# Side-chain changes in an antibody against a KTSC domain-containing protein

The target was a KTSC domain-containing protein from Enterobacterales.

Target sequence: MERYKNLGGTSGVVCYEIAGDAITVEFQDGSAYLYNSMKPGLRAVQQMQQLASTGRGLNSFINTRVRKNYARKLR

Starting antibody Fv, numbered sequentially along each chain: VH: QVQLVQSGAEVKKPGASVKVSCKASGYTFTNSIFHWVRQAPGQGLEWMGTILPSSGSTNYAQKFQGRVSMTRDTSTSTVYMELSSLRYEDTAVYYCAREADHDDDDDDSSHQALIAYWGQGTLVTVSS VL: QSVLTQPASVSGSPGQSITISCTGTSSDIGRLALVSWYQQHPGKAPKLMIYEVTKRPSGVSSRFSGSKSGNTASLTISGLQAEDEADYYCFSQLSISLLVFGGGTKLTVL

Backbone model:
């Protein structure tokens, strides 16, 4: 897991992991979700990977565009 | 009915490669997630990797990175696992497996990999 | 060794209940949240018995139940029968590339 920079300062995202066409996101409450090319789809995952690496906007994108459309709940 | 039929047993020498096939029938191939799992004689199950047939995207266990290649042929509804630089400890039964579809009509649908459909297994023996 | 620890063997008599445990090795690596259980008879492919800790697929007997407490998941088999003699594996995805079976538990019915 790589630490999310949280450049906006208010994100609930703590860390993430990128592998291929997928991303895992961990939140402050300890929950973690896997997103892939099936759910929410490759375009959304690529955007999430970019936002994660940038350190800004990932949580907002999840809450507004992705919501519950994840592939797996890890924890 | 989902059925997974694997290619037959193989005997290989150390240093060779093996490619095991797994033909799926019954339901939509490209909306599926496939896994490869192996089991050495008298040992437990070991996850090797995942392939998404729709995109061809793969995810491998770190132990097999650099030695395993998983591919698919959507026209024949077939997934493949190729393991290279074979060693004696690679002697095992190799299973292909498919996840059950998520039921979008049921919010209690699994958020977990449901490895529900298994091939019959392919014995690969590495012997000199 | 697997990051999911199971007892190597358990035994019980017909009609009894038995429990098989599955414990993550640490809270940072082996933090269990969603666990499934697989049954494997000799020479056969594994069969999914429990998913999402407690849920049974269609066709699986209600004698099989699952639970979790902290970092330990449990499979309980009530009304033990001879055909329950098999190997049992827990399974979880702990990270994006870490999908793990437990080491397996051999159930003997005496």
């Amino acid at each position: 897991m790589e630490r999310y920079k949280n450049l906006g300062g208010t994100s609930g995202v703590v860390c993430y992991e990128i592998a291929g066409d997928a991303i895992t996101v961990e939140f402050q409450d300890g929950s973690a979700y896997l997103y892939n090319s099936m759910k929410p789809g490759l375009r959304a995952v690529q955007q999430m990977q970019q936002l994660a690496s940038t350190g800004r906007g990932l949580n907002s994108f999840i809450n507004t565009r992705v919501r519950k459309n994840y592939a797996r709940k890890l924890r | 009915q989902v059925q997974l039929v694997q290619s037959g047993a193989e005997v290989k020498k150390p240093g060779a490669s093996v490619k095991v096939s797994c033909k799926a029938s019954g339901y939509t191939f490209t909306n599926s997630i496939f896994h490869w799992v192996r089991q050495a004689p008298g040992q437990g199950l070991e996850w090797m990797g995942t392939i998404l047939p729709s995109s061809g995207s793969t995810n491998y266990a770190q132990k097999f990175q650099g030695r395993v290649s998983m591919t698919r042929d959507t026209s024949t509804s077939t997934v493949y696992m190729e393991l290279s630089s074979l060693r004696y400890e690679d002697t095992a039964v190799y299973y292909c497996a498919r996840e059950a579809d998520h039921d979008d009509d049921d919010d209690d649908s699994s958020h977990q990999a449901l490895i529900a459909y298994w091939g019959q297994g392919t014995l690969v023996t590495v012997s000199s | 060794q697997s990051v999911l620890t199971q007892p190597a063997s358990v035994s019980g008599s017909p009609g009894q209940s038995i429990t098989i445990s599955c414990t993550g090795t640490s809270s940072d690596i082996g933090r269990l949240a969603l666990v499934s259980w697989y049954q494997q008879h000799p020479g056969k492919a594994p069969k999914l018995m429990i998913y999402e800790v407690t849920k049974r697929p269609s066709g699986v007997s209600s004698r099989f139940s699952g639970s979790k407490s902290g970092n330990t998941a449990s499979l309980t088999i009530s009304g033990l029968q001879a055909e329950d003699e098999a190997d049992y594996y827990c399974f979880s995805q702990l990270s994006i590339s870490l999908l793990v079976f437990g080491g397996g538990t051999k159930l003997t019915v005496l």

All structures and changes in binding described here were computed, not measured.

## Round 1: heavy L52D/light I96V

Grafting heavy L52D/light I96V onto the starting design, the first reference, loosened its predicted grip. Heavy L52 in CDR-H2 had rested against target M38, and light I96 in CDR-L3 against target E17, A19, A22, I23 and L34. The variant could not be placed reliably and was dropped. Putting a charge beside methionine or shortening the light-chain side chain could each have cost hydrophobic contact.

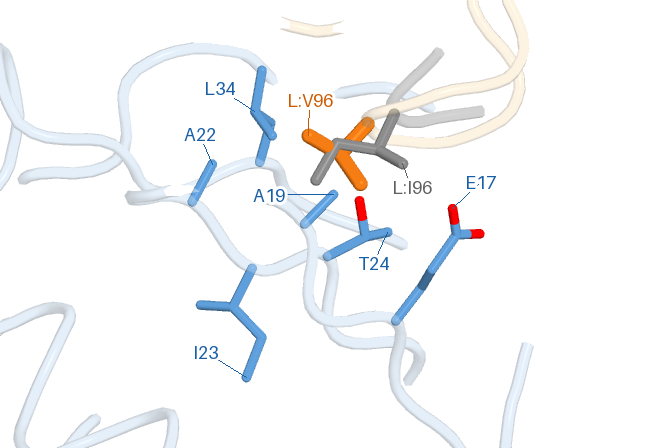
Light I96V near target E17, A19, A22 and L34, with the old side chain gray, the new one orange and target residues blue. Each close-up shows one of several predicted models, with close polar atoms joined by dashes; the text counts only contacts that most of the models share.

## Round 2: heavy A113L

Variant heavy A113L behaved as an improved binder in the prediction and became the reference. In CDR-H3, alanine had only grazed target R72, whereas leucine packed against it, probably exploiting the nonpolar stem of arginine. Nearby, light Q93 gained a hydrogen bond to target R72, and heavy H111 gained contact with target A71 while losing its backbone hydrogen bond to target K73.

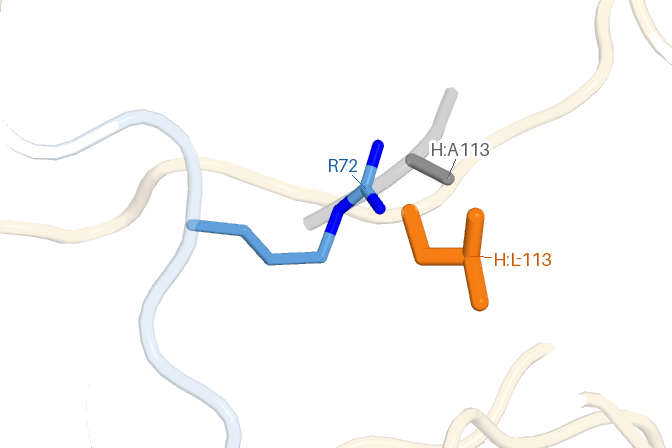
Heavy A113L beside target R72.

## Round 3: heavy H111T/light I96K

The heavy H111T/light I96K variant was predicted to bind far worse than the reference and was discarded. Heavy H111 had hydrogen-bonded to the backbone of target Y70 and leaned on Y70 and A71. No dependable pose emerged, but threonine may have been too short for that role, while lysine brought a charge to the largely nonpolar patch under light I96.

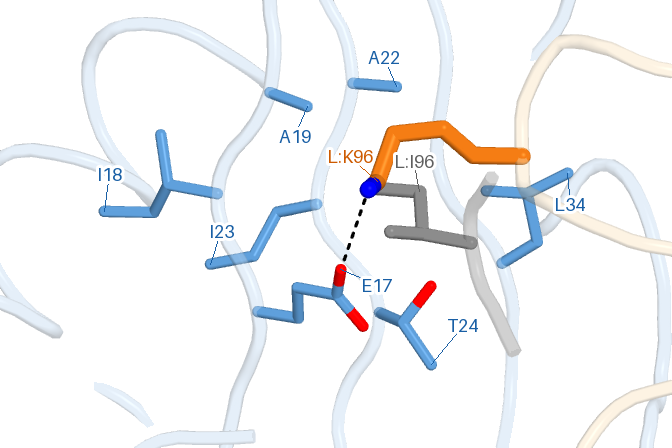
Light I96K among target E17, A19, I23 and L34.

## Round 4: light R31W/light S97Y

Modelling light R31W/light S97Y indicated severely impaired binding, so the reference stayed. Light R31 in CDR-L1 had formed a salt bridge with target E26 and lain against target R75 despite their like charges. Light S97 had only brushed target A19. Losing the salt bridge or crowding the site with aromatic rings might explain the result, though there was no trustworthy pose to check.

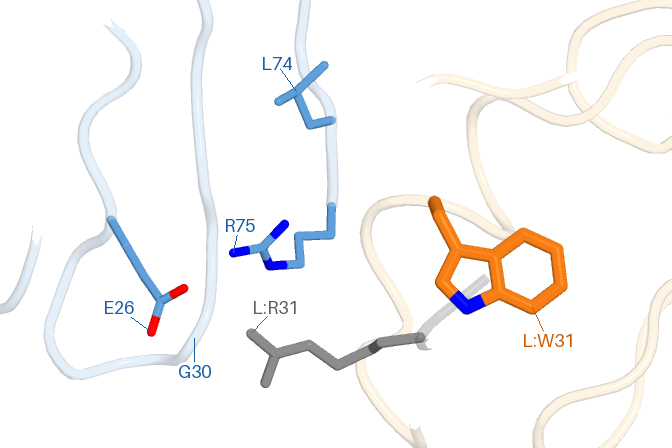
Light R31W, laid onto the earlier design's pose, near target E26 and R75.

## Round 5: heavy S32I/light I96K

In the heavy S32I/light I96K variant, the predicted association was much weaker than in the reference, and neither change was kept. Heavy S32 in CDR-H1 had made only glancing contact with target M38. As in round 3, the binding geometry was unresolved. The shared change, light I96K, was the natural suspect, although it was never tested alone.

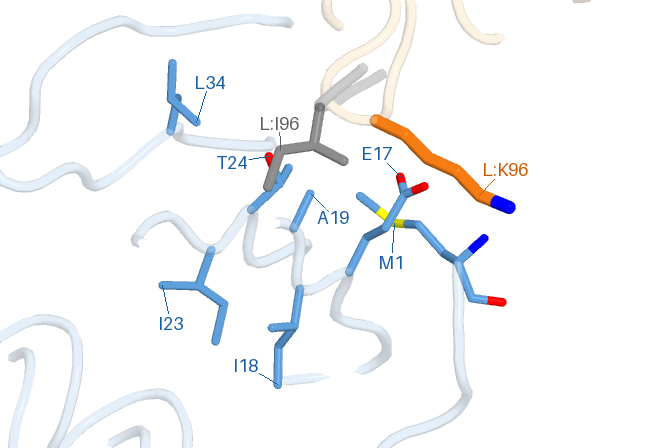
Light I96K, laid onto the earlier design's pose, near target E17, A19, I23 and L34.

## Round 6: heavy H102Y/light I96V

With heavy H102Y/light I96V, predicted binding was about the same, and the reference stood. Heavy position 102 traded packing on target M38 for a hydrogen bond to target R72. Light V96 still touched target E17, A19 and L34 and made a backbone hydrogen bond to T24, but no longer packed against A22 or I23. Light S95 and S97 gained hydrogen bonds to target E17, while light A33 lost contact with target R75.

Gains and losses may have cancelled. Valine's being tolerated here cast suspicion on heavy L52D in round 1, though the backgrounds differed.

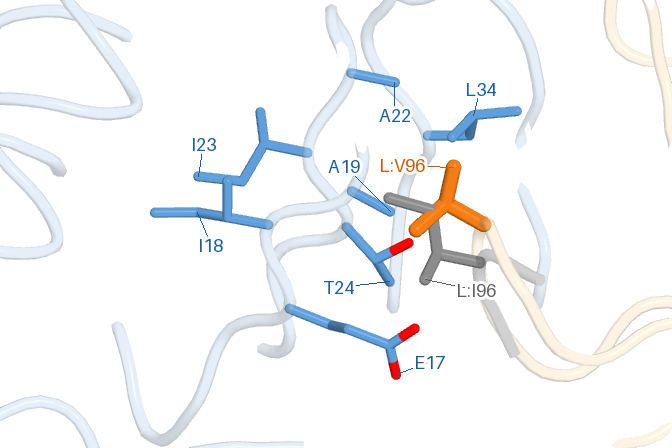
Light I96V beside target E17, A19, T24 and L34.

## Round 7: heavy S57N/heavy D104N

Introducing heavy S57N/heavy D104N weakened the modelled hold on the target, and the pair was set aside. Heavy S57 in CDR-H2 had hydrogen-bonded to target D21 and S37; asparagine merely rested against D21. Neutralizing heavy D104 in CDR-H3 removed its salt bridge with target K39. A new backbone hydrogen bond from heavy H102 to target K39 apparently did not compensate.

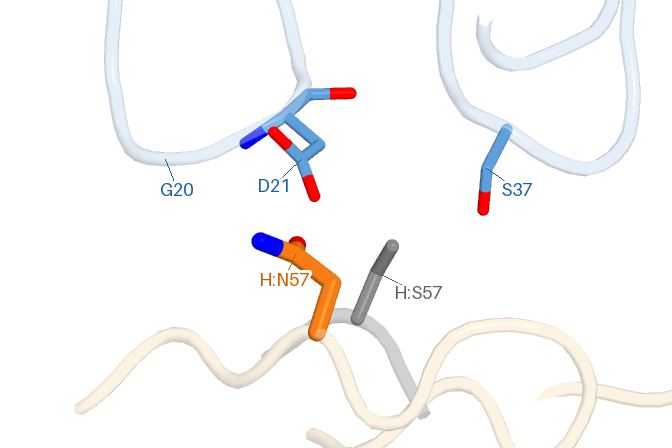
Heavy S57N near target G20, D21 and S37.

## Round 8: heavy H111M/heavy L113H

Variant heavy H111M/heavy L113H came out of the calculation as a badly compromised binder and was rejected. The original residues had engaged target Y70, A71 and R72, and no convincing pose was found without them. Methionine lacks histidine's side-chain hydrogen-bond donor, and a polar ring at heavy 113 may have fitted the arginine less well than leucine.

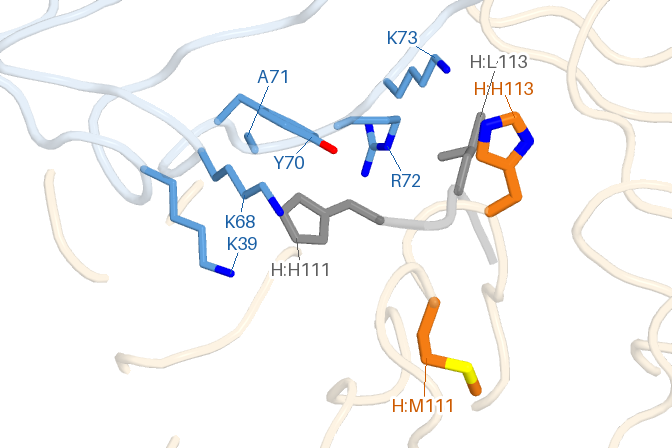
Heavy H111M/heavy L113H, laid onto the earlier design's pose, near target Y70, A71, R72 and K73.

## Round 9: heavy S57F/heavy S109E

When heavy S57F/heavy S109E was compared with the reference, its predicted binding was judged worse, so it went no further. Phenylalanine lay against target D21 but could not replace serine's hydrogen bonds to D21 and S37, although heavy S55 picked up one to D21. Heavy 109 in CDR-H3, previously without a stable contact, just reached target Y70. Together with round 7, this suggested that a small hydroxyl side chain suited heavy 57.

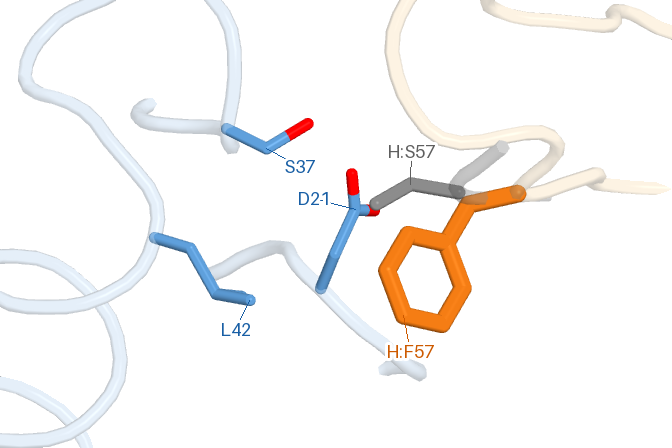
Heavy S57F near target D21, S37 and L42.

## Round 10: heavy D103F/light I96M

The prediction for heavy D103F/light I96M was sharply reduced binding, leaving the reference in place. Heavy D103 in CDR-H3 had no lasting target contact, and the variant's pose was uncertain, so the contacts offered little explanation. Flexible methionine may have filled the light 96 site less well than branched isoleucine, or phenylalanine may have disturbed the heavy-chain loop.

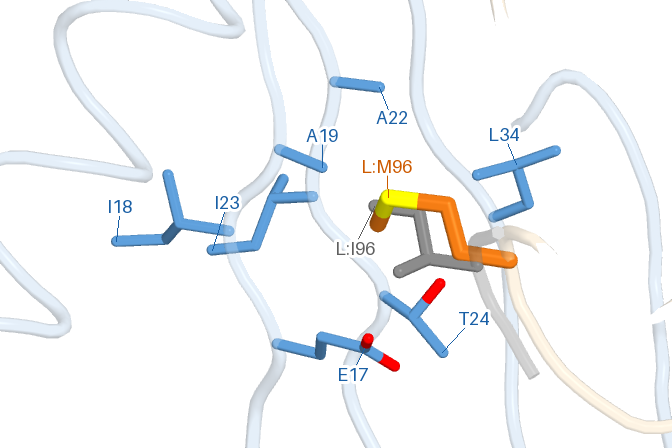
Light I96M among target E17, A19, I23 and L34.

## Round 11: heavy D104Q/heavy L113V

For heavy D104Q/heavy L113V, the computed interaction was far weaker than the reference's, and both changes were dropped. Glutamine lacked the charge that had paired heavy D104 with target K39, and valine had less reach than the leucine lying on target R72. With no reliable pose, either or both could have been responsible.

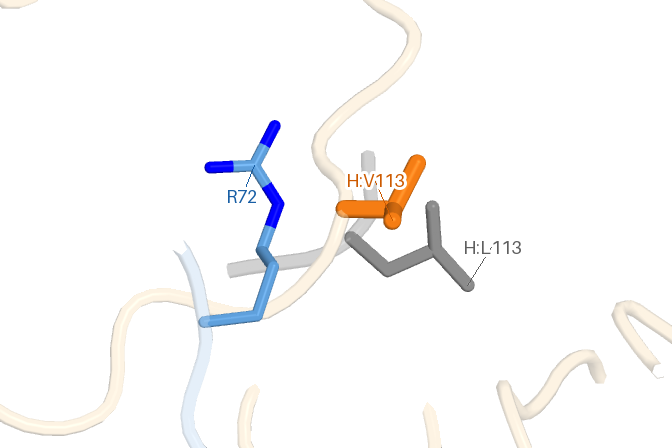
Heavy L113V beside target R72.

## Round 12: heavy S109F/heavy L113E

As for heavy S109F/heavy L113E, it was expected to bind much worse and was not retained. Heavy S109 had held no persistent contact, while heavy L113 had covered target R72. Glutamate might seem a natural partner for arginine, but heavy E99 had already filled that role in the starting design. Excess negative charge, lost packing or the bulky phenylalanine could have hurt; no credible pose settled the question.

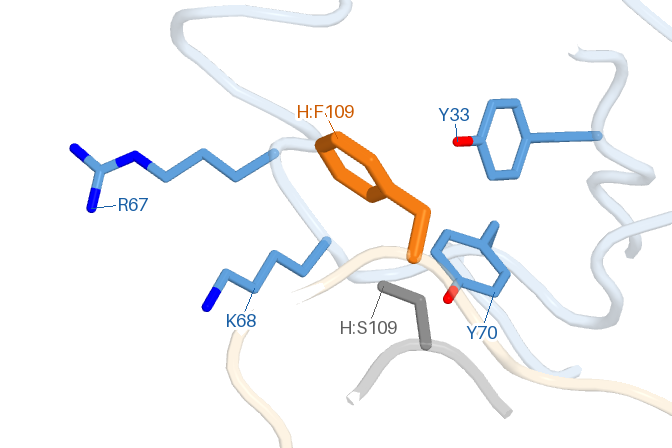
Heavy S109F near target Y33, R67, K68 and Y70.

## Round 13: heavy S54N/heavy Q112V

Adding heavy S54N/heavy Q112V tightened the predicted grip, and this variant became the reference. Heavy S54 in CDR-H2 had made no steady contact, but the longer asparagine hydrogen-bonded to both the backbone and side chain of target S37. Heavy 112 only skimmed target R72 before and after. Heavy H111 regained its backbone bond to target K73 while losing contact with A71, and light I96 gained packing on target T24. The asparagine offered the most visible explanation, but valine could have helped by shaping CDR-H3.

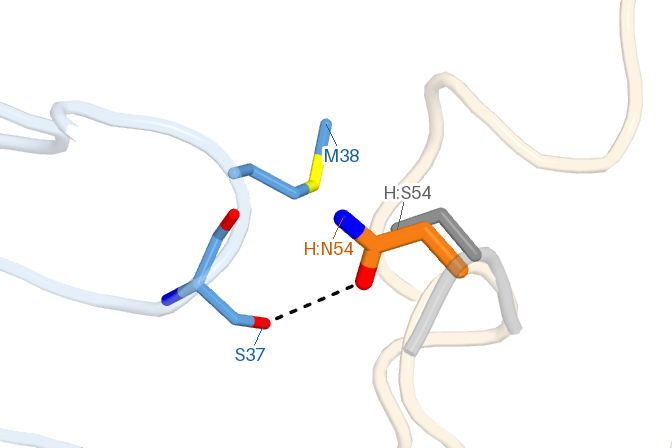
Heavy S54N beside target S37 and M38.

## Round 14: heavy H111K/light L94F

Variant heavy H111K/light L94F was modelled as a stronger binder and took over as the reference. Lysine preserved histidine's contacts with target Y70 and K73, added a hydrogen bond to the K68 backbone and packed against A71. Its long chain and terminal amine seemed well suited to reaching backbone carbonyls, despite the like charge of nearby target K39.

Light 94 in CDR-L3 remained in marginal contact with target R75. The heavy D104 salt bridge to target K39, which had lapsed, returned, and light I96 gained a backbone hydrogen bond to target E17. Neither change's contribution was isolated.

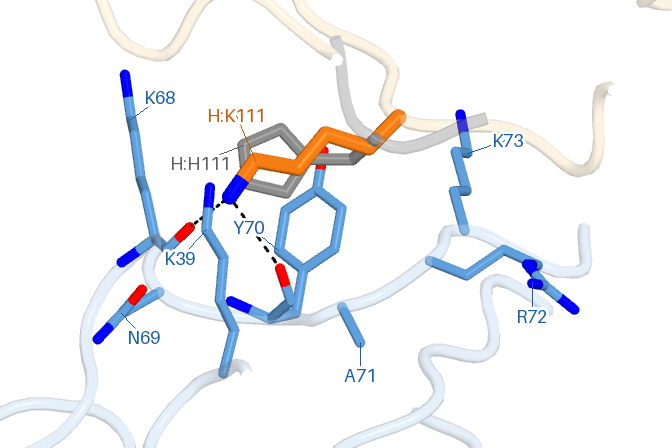
Heavy H111K near target K39, K68, Y70, A71 and K73.

## Round 15: heavy L113Y

Set against the reference, heavy L113Y was predicted to bind far worse and was discarded. Tyrosine still packed on target R72 and added a backbone hydrogen bond to it, while light R31 and L34 gained contacts with target G30 and K73, respectively. However, heavy L52 lost target M38, and heavy K111 lost its bond to the target Y70 backbone. The larger ring may have shifted the interface, though these contacts only partly explained so large a drop.

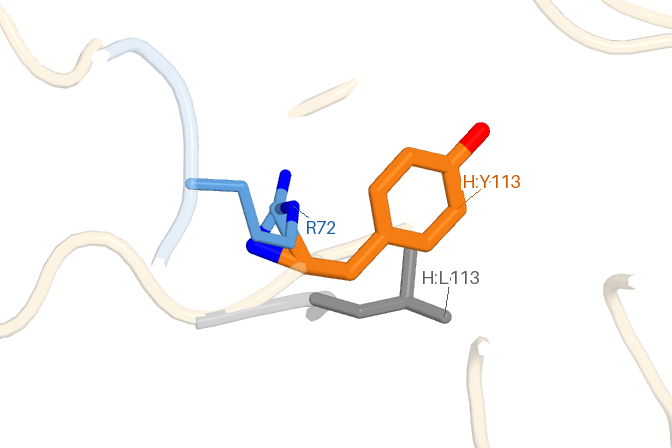
Heavy L113Y beside target R72.

## The final design and what the target wants

The best design came from round 14 and carried heavy S54N/H111K/Q112V/A113L and light L94F. It was predicted to bind far better than the start, with moderate confidence in its modelled interface.

Final sequence: VH: QVQLVQSGAEVKKPGASVKVSCKASGYTFTNSIFHWVRQAPGQGLEWMGTILPNSGSTNYAQKFQGRVSMTRDTSTSTVYMELSSLRYEDTAVYYCAREADHDDDDDDSSKVLLIAYWGQGTLVTVSS VL: QSVLTQPASVSGSPGQSITISCTGTSSDIGRLALVSWYQQHPGKAPKLMIYEVTKRPSGVSSRFSGSKSGNTASLTISGLQAEDEADYYCFSQFSISLLVFGGGTKLTVL

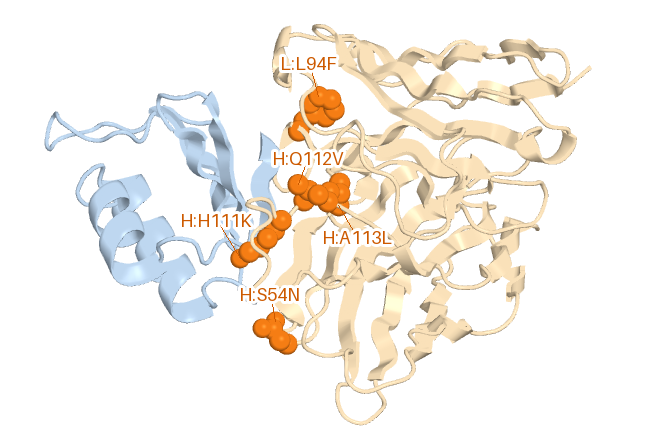
The final complex, with the target pale blue, the binder pale orange and side chains that differ from the start as orange spheres.

The predictions favored a medium-sized aliphatic side chain against target R72. Leucine at heavy 113 outperformed both alanine and tyrosine in single changes, and pairs containing histidine, valine or glutamate there fared badly. Heavy E99 and light Q93 supplied that arginine's polar partners. Beside it, the target's K68–Y70 loop accommodated a long hydrogen-bond donor, lysine at heavy 111, while target K39 appeared to want the negative charge of heavy D104.

Around target D21 and S37, the favored arrangement was compact and polar, with asparagine at heavy 54 and serines at heavy 55 and 57. Target M38 was covered by nonpolar heavy I33 and L52. The target strands around A19, I23 and L34 suited a branched hydrophobic residue at light 96, preferably isoleucine, with valine tolerated in one pairing.

The models argued against charges at heavy 52 or light 96, lysine's replacement by anything unable to reach the backbone at heavy 111, larger residues at heavy 57, a neutral heavy 104 and an aromatic ring at heavy 113. Apart from the last, these cautions were inferred from paired changes and remained tentative.